The target is a metal-dependent transcriptional regulator from Eubacteriales, or possibly one domain of it.

Target sequence: MKLHASGEDYLETILVLQKKLGMVRSVDVARHMEVSKPSVCNAVATLRDGGFLTMDEDHFLHLTDVGREVAEEAYTNYAQRESDRYGDRPHGFDNDKRDKSVY

The starting design, a 63-residue minibinder: PSEEERQRILRKLQEVMDFLEAKGMYEKRNRVRKLYELIKNGDADAMEYQLARLLIRYYEKRM

A model of the two together, with the target as the first chain:
Amino acid sequence: MKLHASGEDYLETILVLQKKLGMVRSVDVARHMEVSKPSVCNAVATLRDGGFLTMDEDHFLHLTDVGREVAEEAYTNYAQRESDRYGDRPHGFDNDKRDKSVY
Amino acid sequence: PSEEERQRILRKLQEVMDFLEAKGMYEKRNRVRKLYELIKNGDADAMEYQLARLLIRYYEKRM
Repeated sequence: MKLHASGEDYLETILVLQKKLGMVRSVDVARHMEVSKPSVCNAVATLRDGGFLTMDEDHFLHLTDVGREVAEEAYTNYAQRESDRYGDRPHGFDNDKRDKSVY
Repeated sequence: PSEEERQRILRKLQEVMDFLEAKGMYEKRNRVRKLYELIKNGDADAMEYQLARLLIRYYEKRM
């Protein structure tokens, strides 16, 4: 369980899960980050109020332009750091090359 | 955050709100204002300060 997850962590997670699952709900985020559902709900509400994401009537989460750019920058910085540490493939969503076309 | 950092954030958020208002983006400006008020009133938590810094960084590239 994470003791304190940042707004960037949530946005990055939503970005990653959207590419893997196509549609993301708070439960998917909670499971992936191993954070309690109430904590996710609170973080999502804060991110919505700030204009980083929206939630549709079926409760799927969608990144706004602001949220997507923040998430992509956070992911890029993480990928660069991991590449430096492990010396593996440069950045990106290289888990599966087919994933690059999923939105 | 330090009082200097808090005041810096408040000044930068004001610049963002002014920019958004000038662009006619009133809904976005109102969301930034909500965050500004939380920080000004001492009601913002750590995540809200972090989000403020992220908004400032995002809009500085566009101003």

The target's site spans helical stretches around G7, T46 and V70 and loop residues including S6 and F52. It offers nonpolar surface alongside the acidic E8, D49, D65, E69 and E73. All structures and binding outcomes here are computer predictions rather than measurements. Mutations are always in the binder, and the starting design is the first running best.

Problem: K61, in the binder's third helix, forms salt bridges with the target's E69 and E73. Which way does K61→A move binding?

Solution: Sharply downward, by prediction. Alanine keeps no lasting contact with the target, which suggests that this acidic patch needs a long, positive partner.

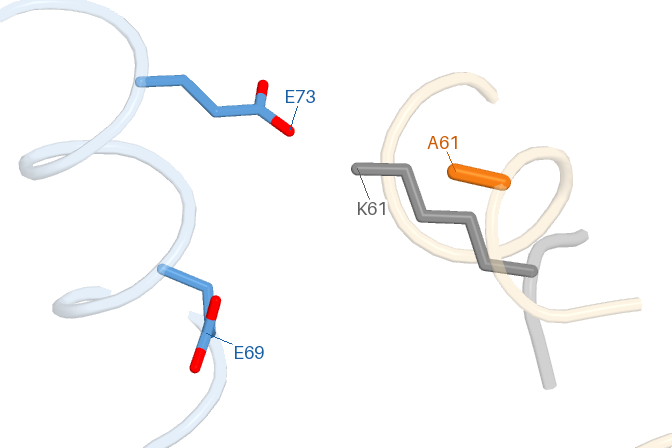
K61→A beside the target's E69 and E73, with the old side chain gray, the new one orange and target residues blue. Throughout, dashed lines are the polar contacts of just the one model drawn; the discussion ignores those that don't recur across predictions.

Problem: In the same helix, L51 rests against the target's T46, L47 and F52, and L55 against F52. Does L51→M with L55→F bind more tightly or more loosely than the running best?

Solution: Far more loosely, in the model, with no reliable placement of the binder. The longer methionine and bulkier phenylalanine may crowd the target's F52, but their effects cannot be separated.

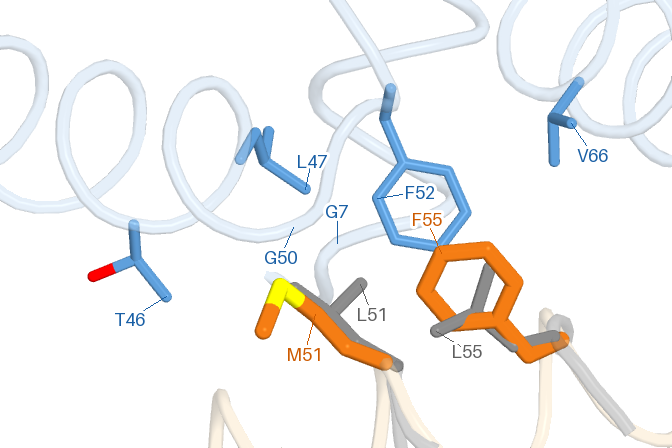
L51→M and L55→F near the target's T46, L47 and F52.

Problem: The binder's L54 lies against the target's E8, F52 and V70, and L55 also meets F52. Does L54→H with L55→I damage the interface?

Solution: Yes, predicted binding suffers badly, and the binder's position becomes uncertain. A polar ring may suit this largely greasy spot poorly, though isoleucine's different branching could also matter.

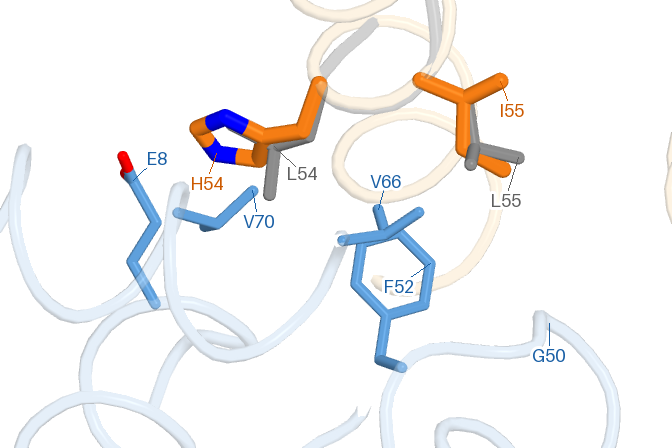
L54→H and L55→I, overlaid on the earlier design's pose, near the target's E8, F52 and V70.

Problem: L51→I replaces the leucine against the target's T46, L47 and F52, while K61→L replaces the lysine paired with its E69 and E73. Would this variant be a better or worse one to order?

Solution: Much worse, with a steep predicted drop and no dependable bound structure. Losing the lysine's charge could be enough, as K61→A suggests, so the isoleucine's part is unknown.

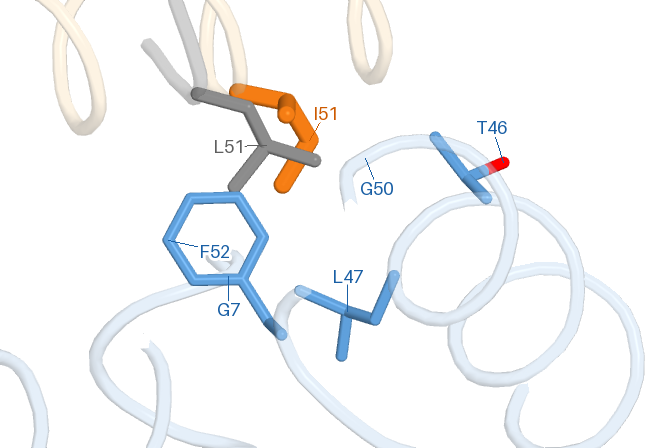
L51→I near the target's T46, L47 and F52.

Problem: The binder's R62 forms a salt bridge with the target's E69, and L51 meets the target's T46, L47 and F52. In which direction does L51→F with R62→Y shift affinity?

Solution: Predicted affinity falls a long way, and the model cannot settle on a complex. Added bulk at 51, lost charge at 62, or both may be responsible.

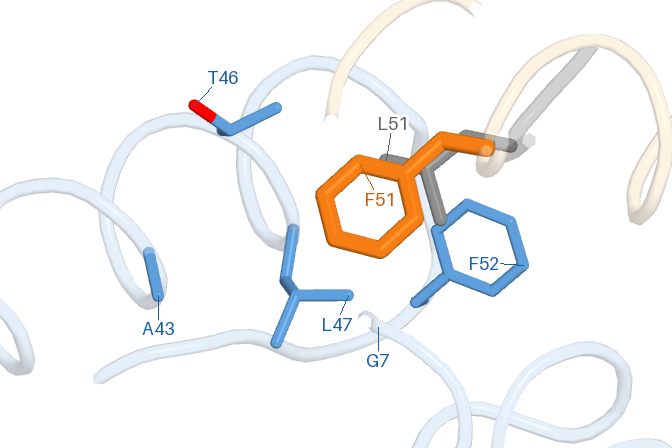
L51→F near the target's A43, T46, L47 and F52.

Problem: Q50, in the binder's third helix, touches the target's S6 and hydrogen-bonds to the backbone of its G7. What is the direction of any change in binding with Q50→S?

Solution: Steeply downward, as computed. Serine keeps the hydrogen bond but loses S6. Elsewhere, the binder's K28, M47 and L51 gain contact with the target's V66, S6 and G7 respectively, while L54 loses the target's F52 and K61 its E69. The shorter side chain may let the binder shift into a poorer fit.

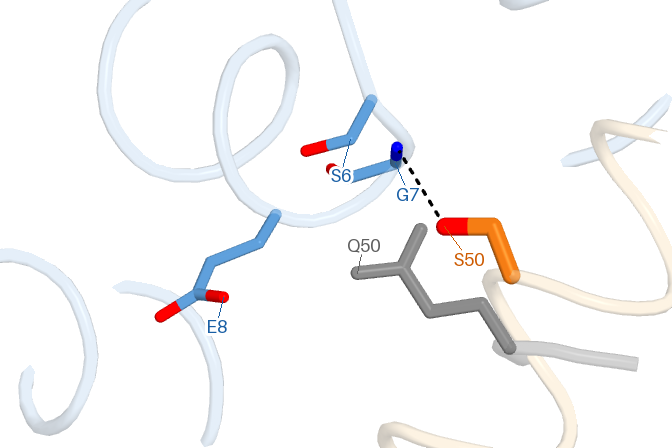
Q50→S beside the target's S6, G7 and E8.

Problem: R31, in the binder's second helix, hydrogen-bonds to the backbone of the target's R48. Does R31→E tighten or loosen binding?

Solution: It is predicted to loosen it greatly, leaving no trustworthy pose. Glutamate cannot donate that hydrogen bond, and the target's nearby D49 probably repels it.

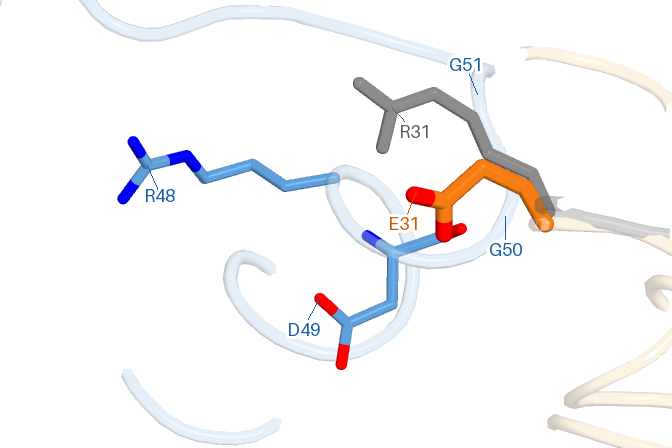
R31→E, overlaid on the earlier design's pose, near the target's R48, D49 and G50.

Problem: Does L54→Y, replacing the leucine against the target's E8, F52 and V70, harm the interface?

Solution: Yes, modelled binding suffers severely, and no clear docking emerges. The large ring and its hydroxyl probably fit poorly in a nonpolar space that accommodates leucine.

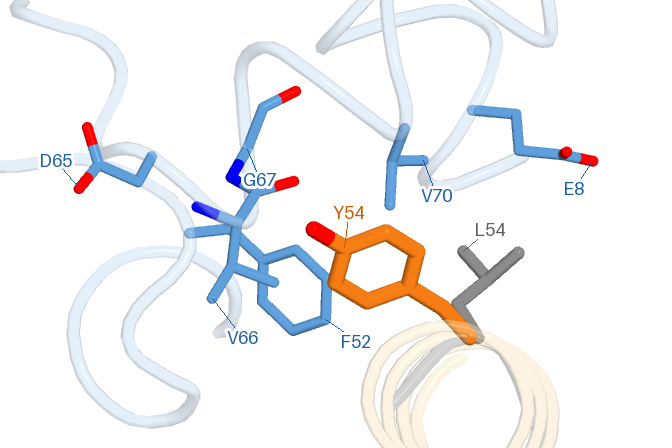
L54→Y, overlaid on the earlier design's pose, near the target's E8, F52 and V70.

Problem: L35, in the binder's second helix, has no stable target contact, while L51 meets the target's T46, L47 and F52. Does L35→I with L51→A bind better or worse than the running best?

Solution: Better; predicted binding improves, and this variant becomes the running best. I35 grazes the target's G50, and A51 only brushes its T46 and F52. The binder's K34 now also rests against the target's D49, and L54 reaches its G7, although K61 loses E69. Less bulk at 51 may let the helix seat better, but neither mutation can be credited alone.

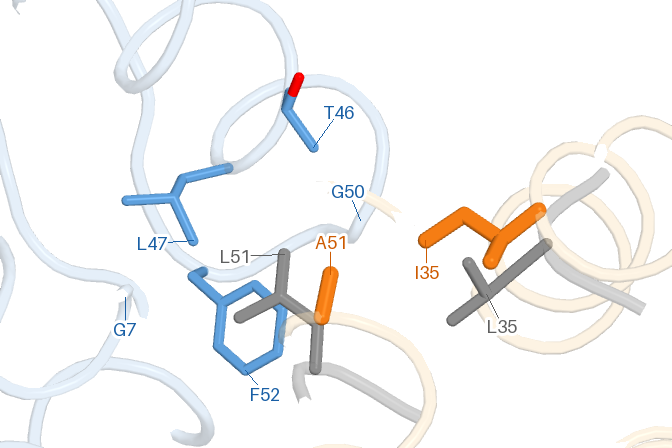
L51→A and L35→I near the target's T46, G50 and F52.

Problem: The binder's K34 lies against the target's D49 and forms a salt bridge with it, while A51 lightly touches the target's T46 and F52. Which way does K34→Q with A51→E shift affinity?

Solution: Far downward in the prediction, with the binding mode unresolved. Glutamine cannot keep the salt bridge, and glutamate brings charge to a mostly nonpolar spot. Either could be costly.

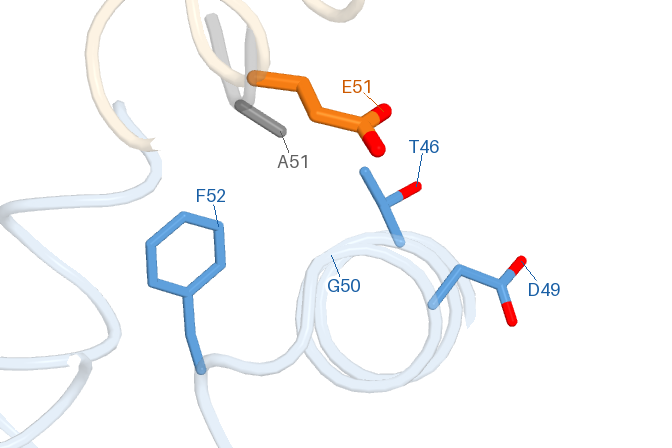
A51→E near the target's T46, D49 and F52.

Problem: The binder's L54 now contacts the target's G7, E8, F52 and V70. In which direction, if any, does L54→E change binding?

Solution: Computed binding deteriorates sharply, and the model finds no convincing arrangement. A carboxylate likely sits badly among nonpolar groups and beside the target's E8. Like histidine and tyrosine, it adds polarity where leucine has none.

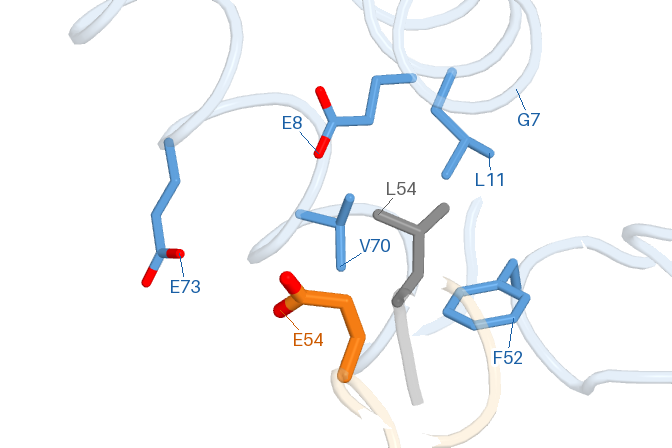
L54→E near the target's G7, E8, F52 and V70.

Problem: The binder's Q50 still touches the target's S6 and hydrogen-bonds to its G7 backbone. With I35 and A51 present, does Q50→S bind more tightly or more loosely than the running best?

Solution: More tightly, by prediction, and the serine is carried forward. It keeps the G7 hydrogen bond, while the binder's M47 picks up S6. The same mutation fares very poorly in the starting design, so context matters. Perhaps a short side chain at 50 works only once its neighbor at 51 is small too.

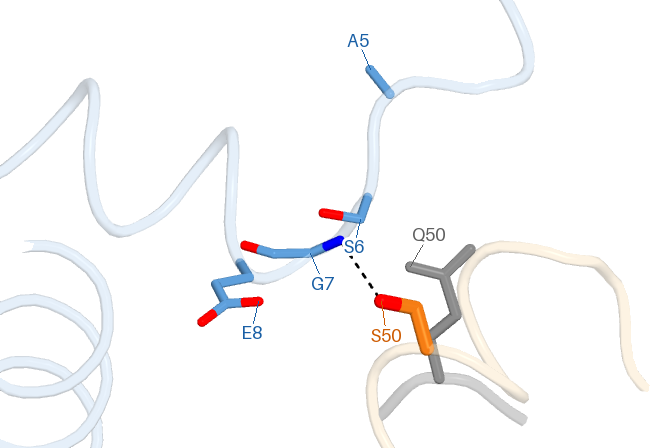
Q50→S near the target's A5, S6, G7 and E8.

Problem: In the binder's third helix, M47 spans the target's S6, G7, Y10, A43 and T46, and Y58 lies against its V66 and E69. Does M47→Y with Y58→I damage the interface?

Solution: Yes, expected binding suffers heavily, and the pose is in doubt. A rigid ring may not fit where flexible methionine does, and isoleucine may cover less surface than tyrosine. The blame cannot be divided.

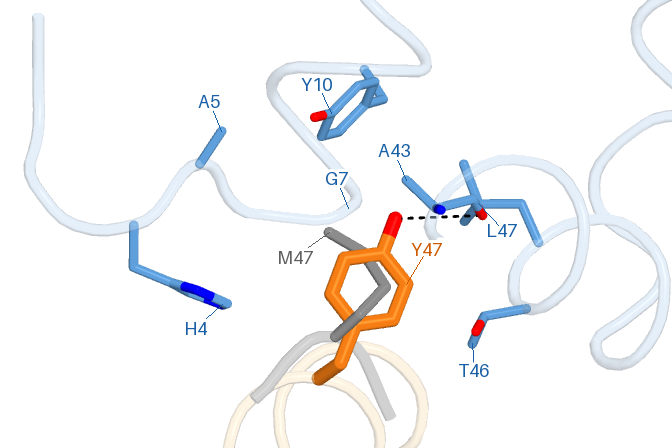
M47→Y near the target's G7, Y10, A43 and T46.

Problem: M47→D replaces only that methionine, with its reach from the target's S6, G7 and Y10 to A43 and T46. Is this variant a better or worse choice than the running best?

Solution: Worse; predicted binding drops. Aspartate keeps A43 and T46 and hydrogen-bonds to the target's N42, while the binder's R31 gains contact with the target's G51. These gains apparently fail to make up for losing S6, G7 and Y10.

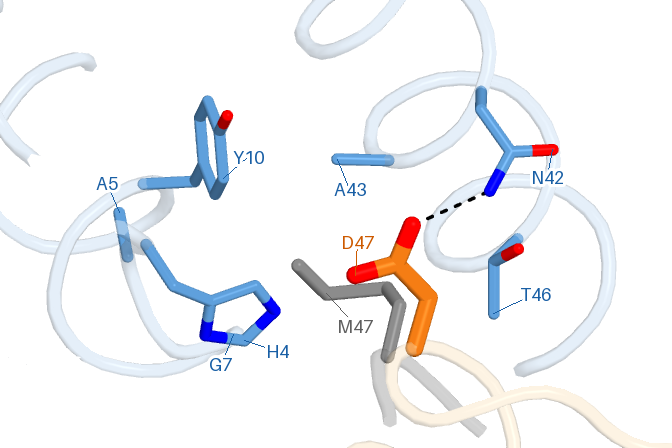
M47→D near the target's Y10, N42, A43 and T46.

Problem: E48, in the binder's third helix, leans against the target's T46. Where does E48→N send affinity?

Solution: In neither direction; predicted affinity is about the same, and the running best keeps E48. Asparagine only skims T46, suggesting that this contact contributes little here.

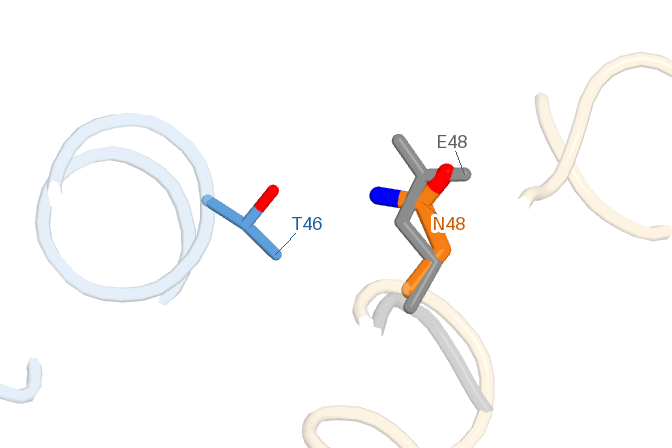
E48→N beside the target's T46.

Problem: The binder's R31 now hydrogen-bonds to the backbone of the target's R48 and D49 and touches its G50. Which way does binding move with R31→N?

Solution: Upward; modelled binding improves, making this the running best. Asparagine gives up those hydrogen bonds and nestles against the target's G50 and G51. The binder's I35 gains the target's D49, and E48 gains a hydrogen bond to its T46. A compact, neutral side chain may approach the glycines closely without the repulsion suspected for glutamate.

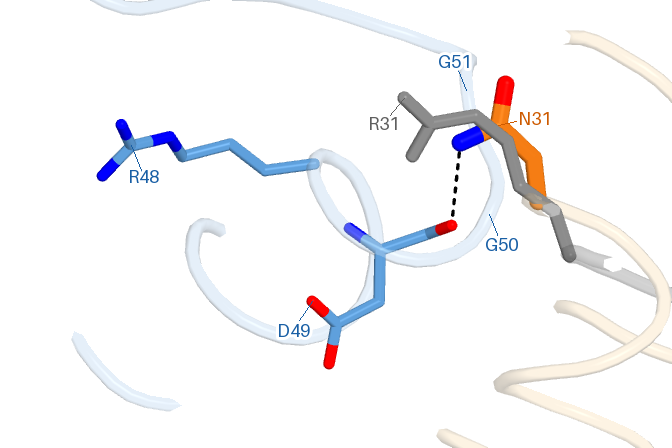
R31→N near the target's R48, D49, G50 and G51.

Problem: D45, in a binder loop, just grazes the target's N42. Does D45→N make binding tighter or looser?

Solution: Neither; it is predicted to bind about as well, and D45 stays. Asparagine makes no persistent target contact, so the charge at this peripheral position probably matters little.

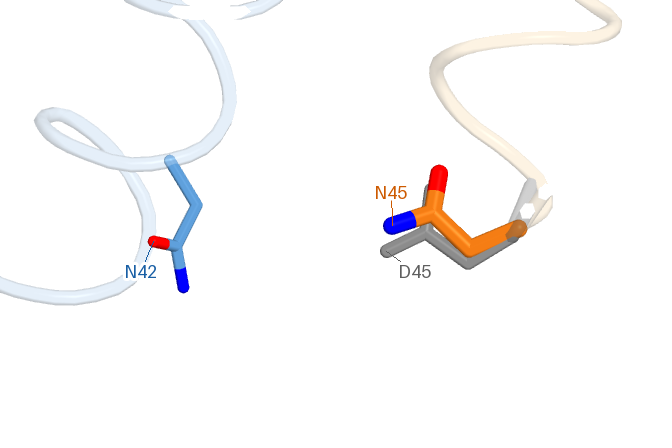
D45→N near the target's N42.

Problem: The binder's N31 contacts the target's G50 and G51, and M47 covers the target's S6, G7, Y10, A43 and T46. Does N31→A with M47→V hurt the interface?

Solution: Yes, predicted binding suffers, and the running best stands. Alanine keeps only G50, and valine only A43 and T46. Valine loses the same contacts as aspartate, consistent with a need for length at 47, though alanine may share the cost.

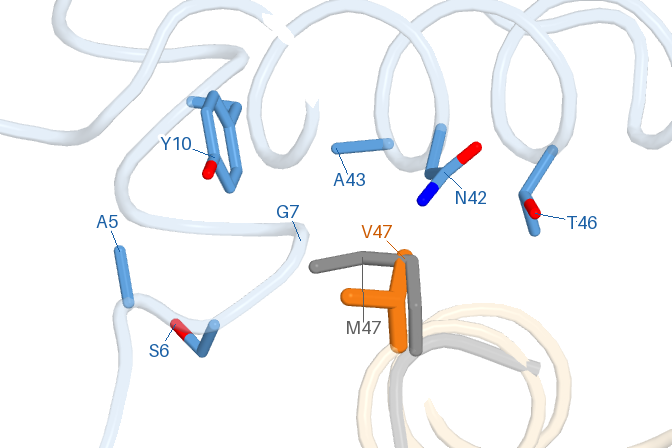
M47→V near the target's G7, Y10, A43 and T46.

The best design overall carries R31→N, L35→I, Q50→S and L51→A. It is predicted to bind far better than the start, with a confidently modelled interface.

Final sequence: PSEEERQRILRKLQEVMDFLEAKGMYEKRNNVRKIYELIKNGDADAMEYSAARLLIRYYEKRM

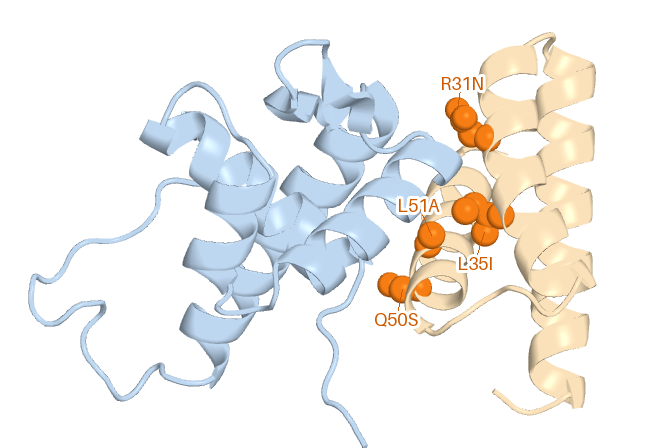
The final complex, with the target pale blue, the binder pale orange and side chains that differ from the start as orange spheres.

Against this target, the predictions favor a third helix with a nonpolar center: a long, flexible methionine at 47 reaching the target's Y10 and A43, and leucine at 54 against its F52 and V70. The binder's L55 and Y58 extend this surface, though neither is tested alone. Small residues at 50 and 51 do well together, with serine bonding to the target's G7 backbone, but serine is favored only in the design that already has I35 and A51. In the second helix, a compact, neutral asparagine at 31 suits the target's G50 and G51.

The predictions also favor positive side chains facing the target's acids, most clearly K61 opposite E73. In the final model, the binder's K28 also pairs with the target's D65, R57 with its E8, and R62 with its E69 and E73. Binder positions 45 and 48 tolerate asparagine. The changes to avoid are glutamate at 31, polar or aromatic residues at 54, shortening 47, losing the charge at 61 and, less certainly, bulk or charge at 51.